# Minibinder changes against a Novosphingobium AMIN domain protein

The binder covered a face of the AMIN domain-containing protein from Novosphingobium sp. where strands and loops present hydrophobic side chains among polar and charged ones. All structures and binding effects described here came from prediction, not laboratory measurement.

Target sequence: MIFTTALALSSMQVQASAPHADFADQVSGQYRGDVISDSRGSSRSDVLVNVVKAGPNIVKIDASYARIPARTFKLERILATIQNSGGQDLFLYDMNKSPASLTLTIDEVSWSGVRTGASTP

Starting binder, 81 residues: DEEDEESEEEIEEFAEVYEEAFDEFIEEEGPELNKKEIFEKFFEKLDELLDRARADPKKDPSAAEIAYHRMLRKVRKWVQQ

Predicted starting complex, target first:
Amino acid sequence: MIFTTALALSSMQVQASAPHADFADQVSGQYRGDVISDSRGSSRSDVLVNVVKAGPNIVKIDASYARIPARTFKLERILATIQNSGGQDLFLYDMNKSPASLTLTIDEVSWSGVRTGASTP
Amino acid sequence: DEEDEESEEEIEEFAEVYEEAFDEFIEEEGPELNKKEIFEKFFEKLDELLDRARADPKKDPSAAEIAYHRMLRKVRKWVQQ
Repeated sequence: MIFTTALALSSMQVQASAPHADFADQVSGQYRGDVISDSRGSSRSDVLVNVVKAGPNIVKIDASYARIPARTFKLERILATIQNSGGQDLFLYDMNKSPASLTLTIDEVSWSGVRTGASTP
Repeated sequence: DEEDEESEEEIEEFAEVYEEAFDEFIEEEGPELNKKEIFEKFFEKLDELLDRARADPKKDPSAAEIAYHRMLRKVRKWVQQ
């Protein structure tokens, strides 16, 4: 019988006691997805979104589709998601998905996709 | 990818399903949750409903997705009031 498993628990507690993680670092990366509905009611497949750190818990997004304007979001964590903390737009990152999913609603444009890689500086 | 009349009918059918789900969720769980928790927890429920629609070969997944995004936007606005 093996009785030496206590050390793994100590590692998990250390992570919880060091809350310097920045949500911008966690969500930054490239995402590939689709525009579900744009401001003219059209859809578009294979749209890239690049999420880049713009400050502490702040990201900026740039999309390969012109009708998704660049936006900056201040982030907060709510349960298993990281979301924008205010405003009419939606930045919704779901960390329970593999790969992680991102949902954007900016003005009247809806886009959803999944993480494909780290952000390009 | 353009709207047609048949797609709009199916979108409205899903919208009714999602709105009923929200009403039930609010009645059953809403009194115990603040607005941010309502949004996140209902998002999880709405996501499950979309997954079921995507898995059903008799349903149009594009219509389900459009209705999903519309409902998510409605709930987000509701919780921010």

Binder helix 2 lay across target I78, L79, T81, L90 and L92, while helix 3 reached target I36, T105 and S110. Each variant was built from and compared with the best design so far, called the parent sequence.

## 1. K36->M/I66->Y

The K36->M/I66->Y variant's predicted affinity sank below the parent's. Binder K36 had formed a salt bridge with target E76, and I66 had rested against target I36. The variant could not be placed reliably. Methionine lacks the charge for that bridge, though the bulkier tyrosine may also have contributed.

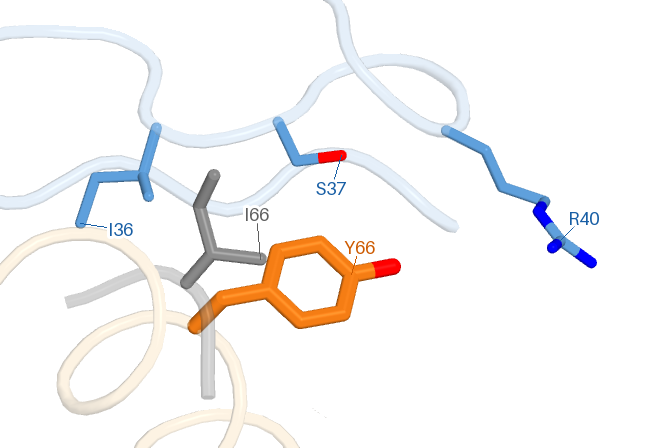
I66->Y near target I36, S37 and R40, with the old side chain gray, the new one orange and target residues blue. The close-ups each come from a single predicted structure, whose polar contacts are dashed; the text follows the consensus of the predictions, so the two can differ.

## 2. K36->E/K58->N/E65->N

When K36->E/K58->N/E65->N was modeled, the complex was destabilized. No dependable binding mode emerged. Binder E65 had touched target I36, and loop residue K58 had no steady partner. Glutamate at 36 would face target E76, plausibly turning attraction into repulsion.

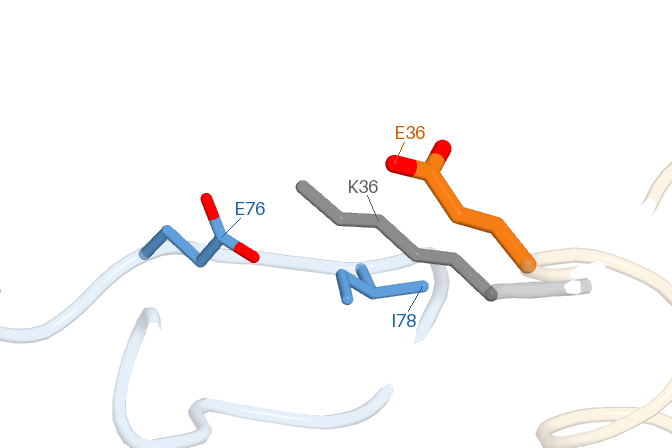
K36->E with target E76 and I78.

## 3. F43->Y

F43->Y was predicted to help binding greatly. In helix 2, the tyrosine kept phenylalanine's contacts with target T81, L92 and D94 and added a hydrogen bond to D94. A ring tipped with a hydroxyl apparently suited this boundary between hydrophobic and acidic surface. Binder R70 also gained a salt bridge with target D38. This variant became the parent.

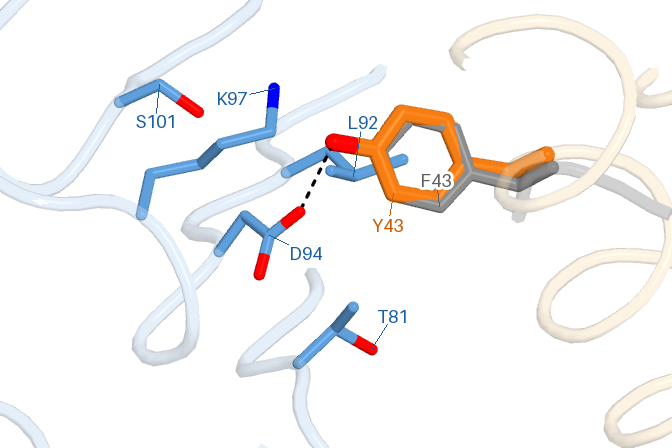
F43->Y with target T81, L92 and D94.

## 4. E40->F/E65->R

The E40->F/E65->R variant's computed affinity fell below the parent's. Phenylalanine still touched target L79 and T81 but traded I78 for A80. Arginine stayed against target I36 and added a salt bridge to D34 and a hydrogen bond to S112. Binder F39 and K41 lost target L90 and L79, respectively, suggesting that disturbance along helix 2 outweighed the gains.

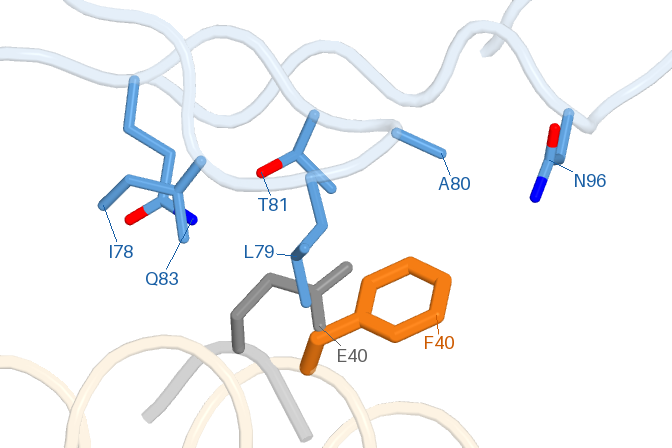
E40->F with target I78, L79, A80 and T81.

## 5. F39->R/E40->N/Y43->R

Modeling F39->R/E40->N/Y43->R gave a strongly destabilized complex. Its arrangement was too uncertain to read new contacts. Binder F39 had covered target Q83, L90 and L92, E40 had lain along I78, L79 and T81, and Y43 had bonded to D94. Replacing both rings with charged chains probably left the target leucines poorly covered.

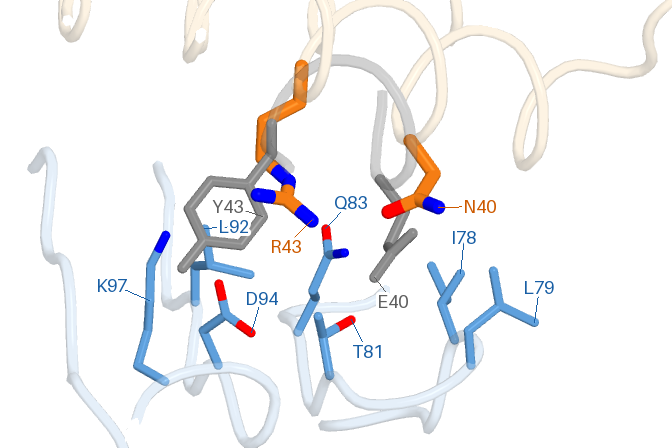
Y43->R and E40->N with target I78, L79, T81, L92 and D94.

## 6. F39->G

F39->G hurt predicted binding severely. The binder no longer had a well-defined position on the target. Glycine leaves no side chain to cover target Q83, L90 and L92, and it can also weaken a helix. As a lone change, it showed how much the modeled complex depended on F39.

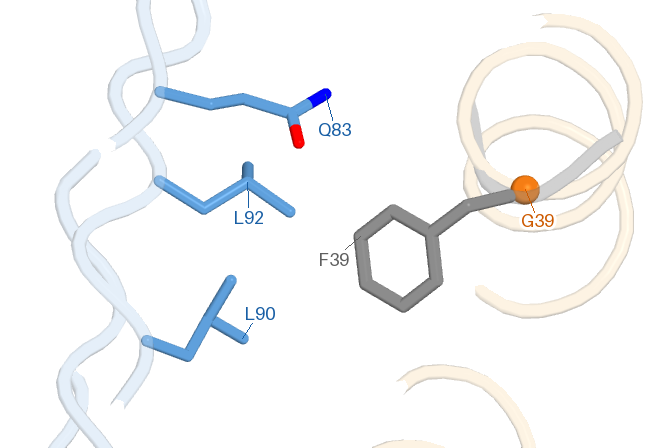
F39->G laid onto the parent's pose, with target Q83, L90 and L92.

## 7. S7->F/S62->E

The S7->F/S62->E variant's predicted affinity rose above the parent's. Neither serine had held a steady contact. F7 in helix 1 and E62 in helix 3 both met target R40, and E62 hydrogen-bonded to the target G41 backbone. Aromatic and acidic groups both suit arginine, so either could have helped. Binder R73 also gained a salt bridge to target E108. Both changes were carried forward.

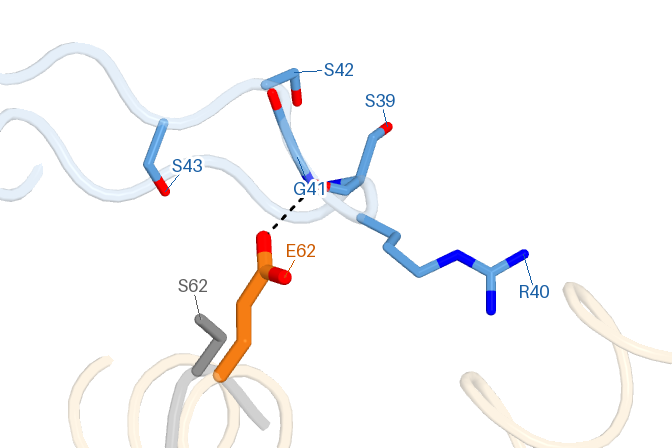
S62->E with target S39, R40 and G41.

## 8. K36->R/F39->Y

When K36->R/F39->Y was modeled, the complex was greatly destabilized. No reliable placement remained to replace the contacts of binder K36 with target E76 and I78, or of F39 with target Q83 and L90. Both changes were conservative, but a hydroxyl may have been costly to bury near leucine, or arginine may have fitted poorly.

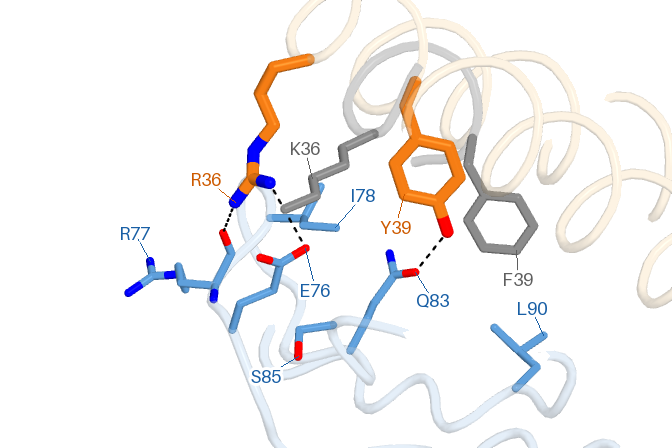
F39->Y and K36->R with target E76, I78, Q83 and L90.

## 9. I66->R/R76->H/Q80->H

I66->R/R76->H/Q80->H was computed to hurt binding badly. Binder R66 left target D38 and bonded to the G41 backbone. H76 stayed near target Q83, N84 and L90, while H80 exchanged a bond to the target G87 backbone for one to Q83. The binder shifted and its E3 and F7 lost target R40, so the new bonds may have come at the cost of overall fit.

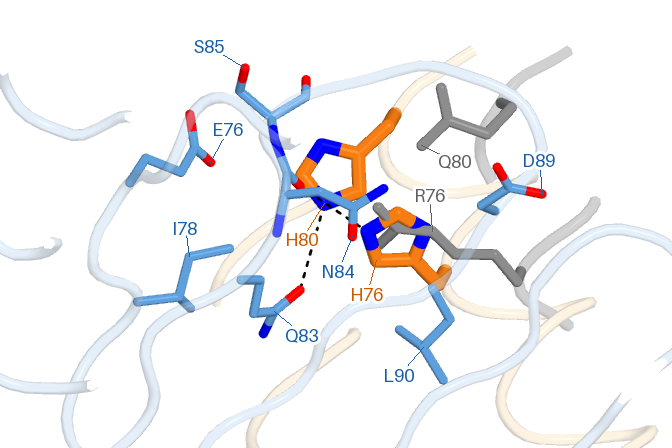
R76->H and Q80->H with target Q83, N84 and L90.

## 10. E65->K/Y68->F/R76->H

The E65->K/Y68->F/R76->H variant's affinity was predicted to exceed the parent's. Binder K65 stayed against target I36 and added a salt bridge to D34, while position 68 still had no steady partner. H76 kept target L90 but lost arginine's hydrogen bonds, and binder E62 left the target R40 loop. The charge reversal plausibly helped, although it was not isolated and a similar bridge had not rescued variant 4. All three changes entered the parent.

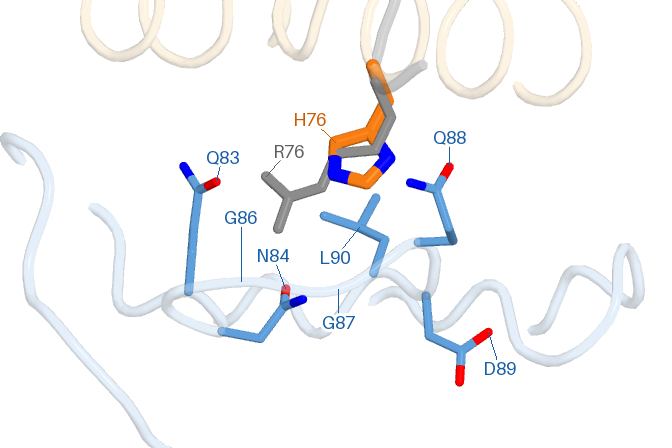
R76->H with target Q83, N84, D89 and L90.

## 11. E8->Q

When E8->Q was modeled, the complex was essentially unaffected. In helix 1, glutamate had only grazed target D38 and S39, and glutamine brushed these and R40. Charge probably mattered little so far out on the rim. The parent was retained.

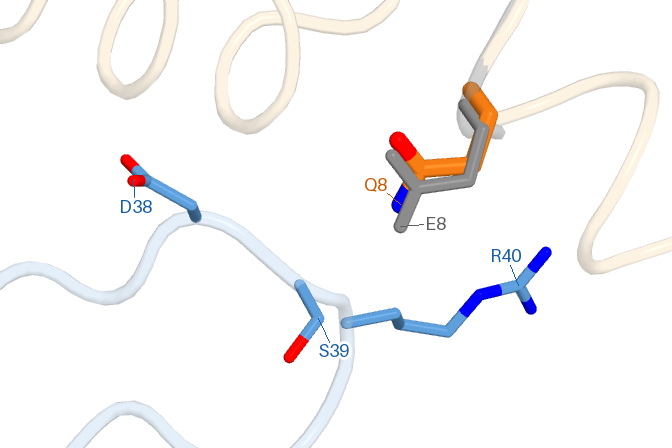
E8->Q with target D38, S39 and R40.

## 12. D47->E/R73->H

D47->E/R73->H sharply weakened predicted binding. Like aspartate, binder E47 paired with target K97 while lying near the like-charged D94. H73 kept target T105 and bonded to the Q88 backbone, but lost arginine's salt bridge to D38 and hydrogen bond to S110. Shorter, mostly neutral histidine was the likelier cause, though binder F39 and E40 also lost contacts.

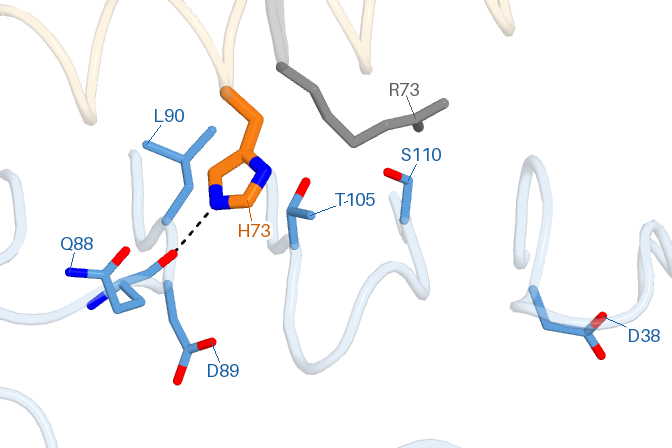
R73->H with target D38, Q88, T105 and S110.

## 13. F39->W/K65->L

The F39->W/K65->L variant's modeled affinity sank far below the parent's. Tryptophan kept target Q83 and L92 but exchanged L90 for I78. Leucine kept target I36 and gave up the D34 salt bridge. The binder moved, breaking the bridge between its K36 and target E76. The larger ring may have displaced helix 2, compounding the lost charge at 65.

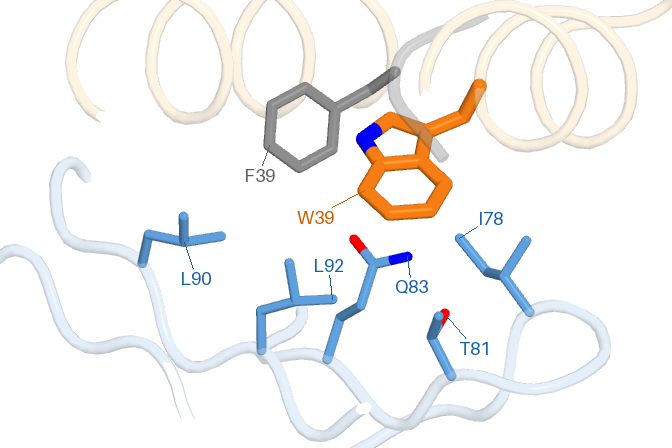
F39->W with target I78, Q83, L90 and L92.

## 14. D60->P/I66->W

With D60->P/I66->W, the modeled complex was destabilized. Proline removed the salt bridge between binder loop residue D60 and target R40. Position 66 moved from target D38 and S39 to I36 and S37. Either the missing charge pair or the added bulk could have loosened the hold on this loop.

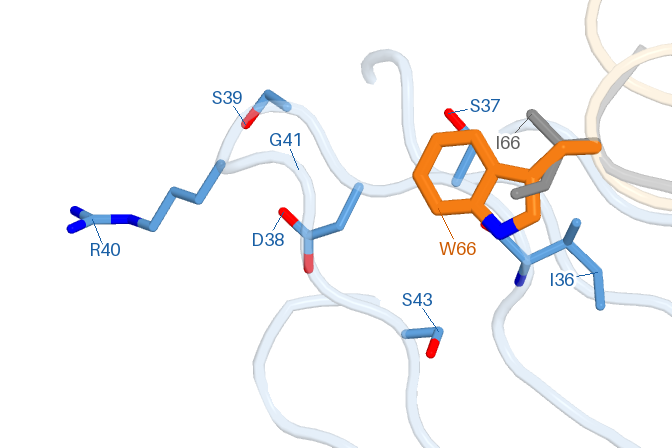
I66->W with target I36, S37, D38 and S39.

## 15. K36->R/I66->M/R73->Q

K36->R/I66->M/R73->Q was predicted to hurt binding greatly. Binder R36 kept target I78 but not the E76 salt bridge, despite its charge. M66 spread over target I36, S37 and D38, while Q73 merely skimmed target Q88 and T105, losing D38 and S110. Giving up salt bridges on both helices probably explained much of the drop.

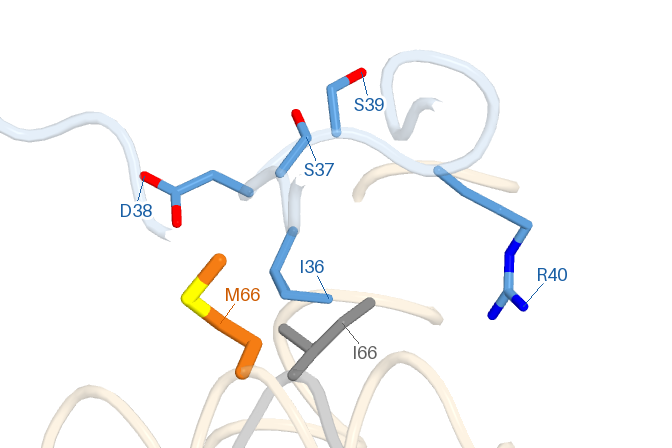
I66->M with target I36, S37, D38 and S39.

## 16. E37->R/H69->Y/R73->K

The E37->R/H69->Y/R73->K variant's predicted affinity dropped far below the parent's. Binder position 37 lost its faint contact with target I78 and L79. Y69 added contact with target T103 but lacked histidine's hydrogen bond to S112. K73 kept target T105 and bonded to the D107 backbone instead of D38 and S110, suggesting that positive charge alone could not replace arginine.

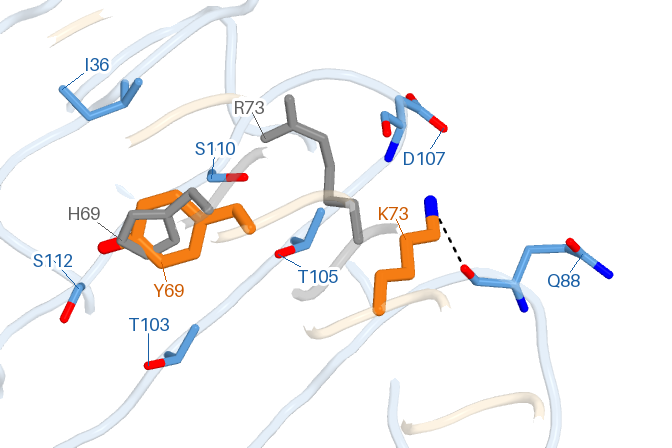
H69->Y and R73->K with target I36, T103, T105, D107, S110 and S112.

## The final design

Variant 10 was the best design, with a confidently modeled interface and far better predicted binding than the start. It carried S7->F/F43->Y/S62->E/E65->K/Y68->F/R76->H.

Final sequence: DEEDEEFEEEIEEFAEVYEEAFDEFIEEEGPELNKKEIFEKFYEKLDELLDRARADPKKDPEAAKIAFHRMLRKVHKWVQQ

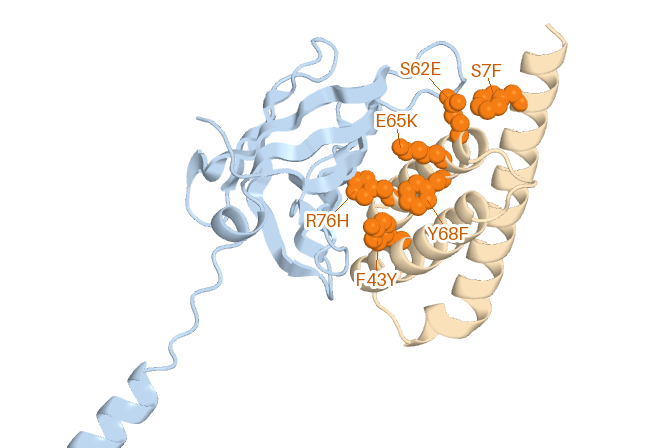
The final complex, with the target pale blue, the binder pale orange and side chains that differ from the start as orange spheres.

## What this target wants

On binder helix 2, the predictions favored phenylalanine at 39 over target L90 and L92, and tyrosine at 43 to cover T81 and L92 while bonding to D94. These positions had the clearest evidence, from single changes. Lysine at 36, paired with target E76, and glutamate at 40, along target I78 to T81, also stayed in the best design.

On helix 3, the favored design used lysine at 65 for target D34, isoleucine at 66 against D38 and S39, histidine at 69 for S112, and arginine at 73 for D38 and S110. Binder F7 and D60 held target R40. These preferences were less certain because they came from combined changes.

The predictions argued against removing or enlarging the ring at 39, and against giving up salt bridges for extra surface contact. Even similar residues were risky, since variants with arginine at 36 or lysine at 73 fared poorly.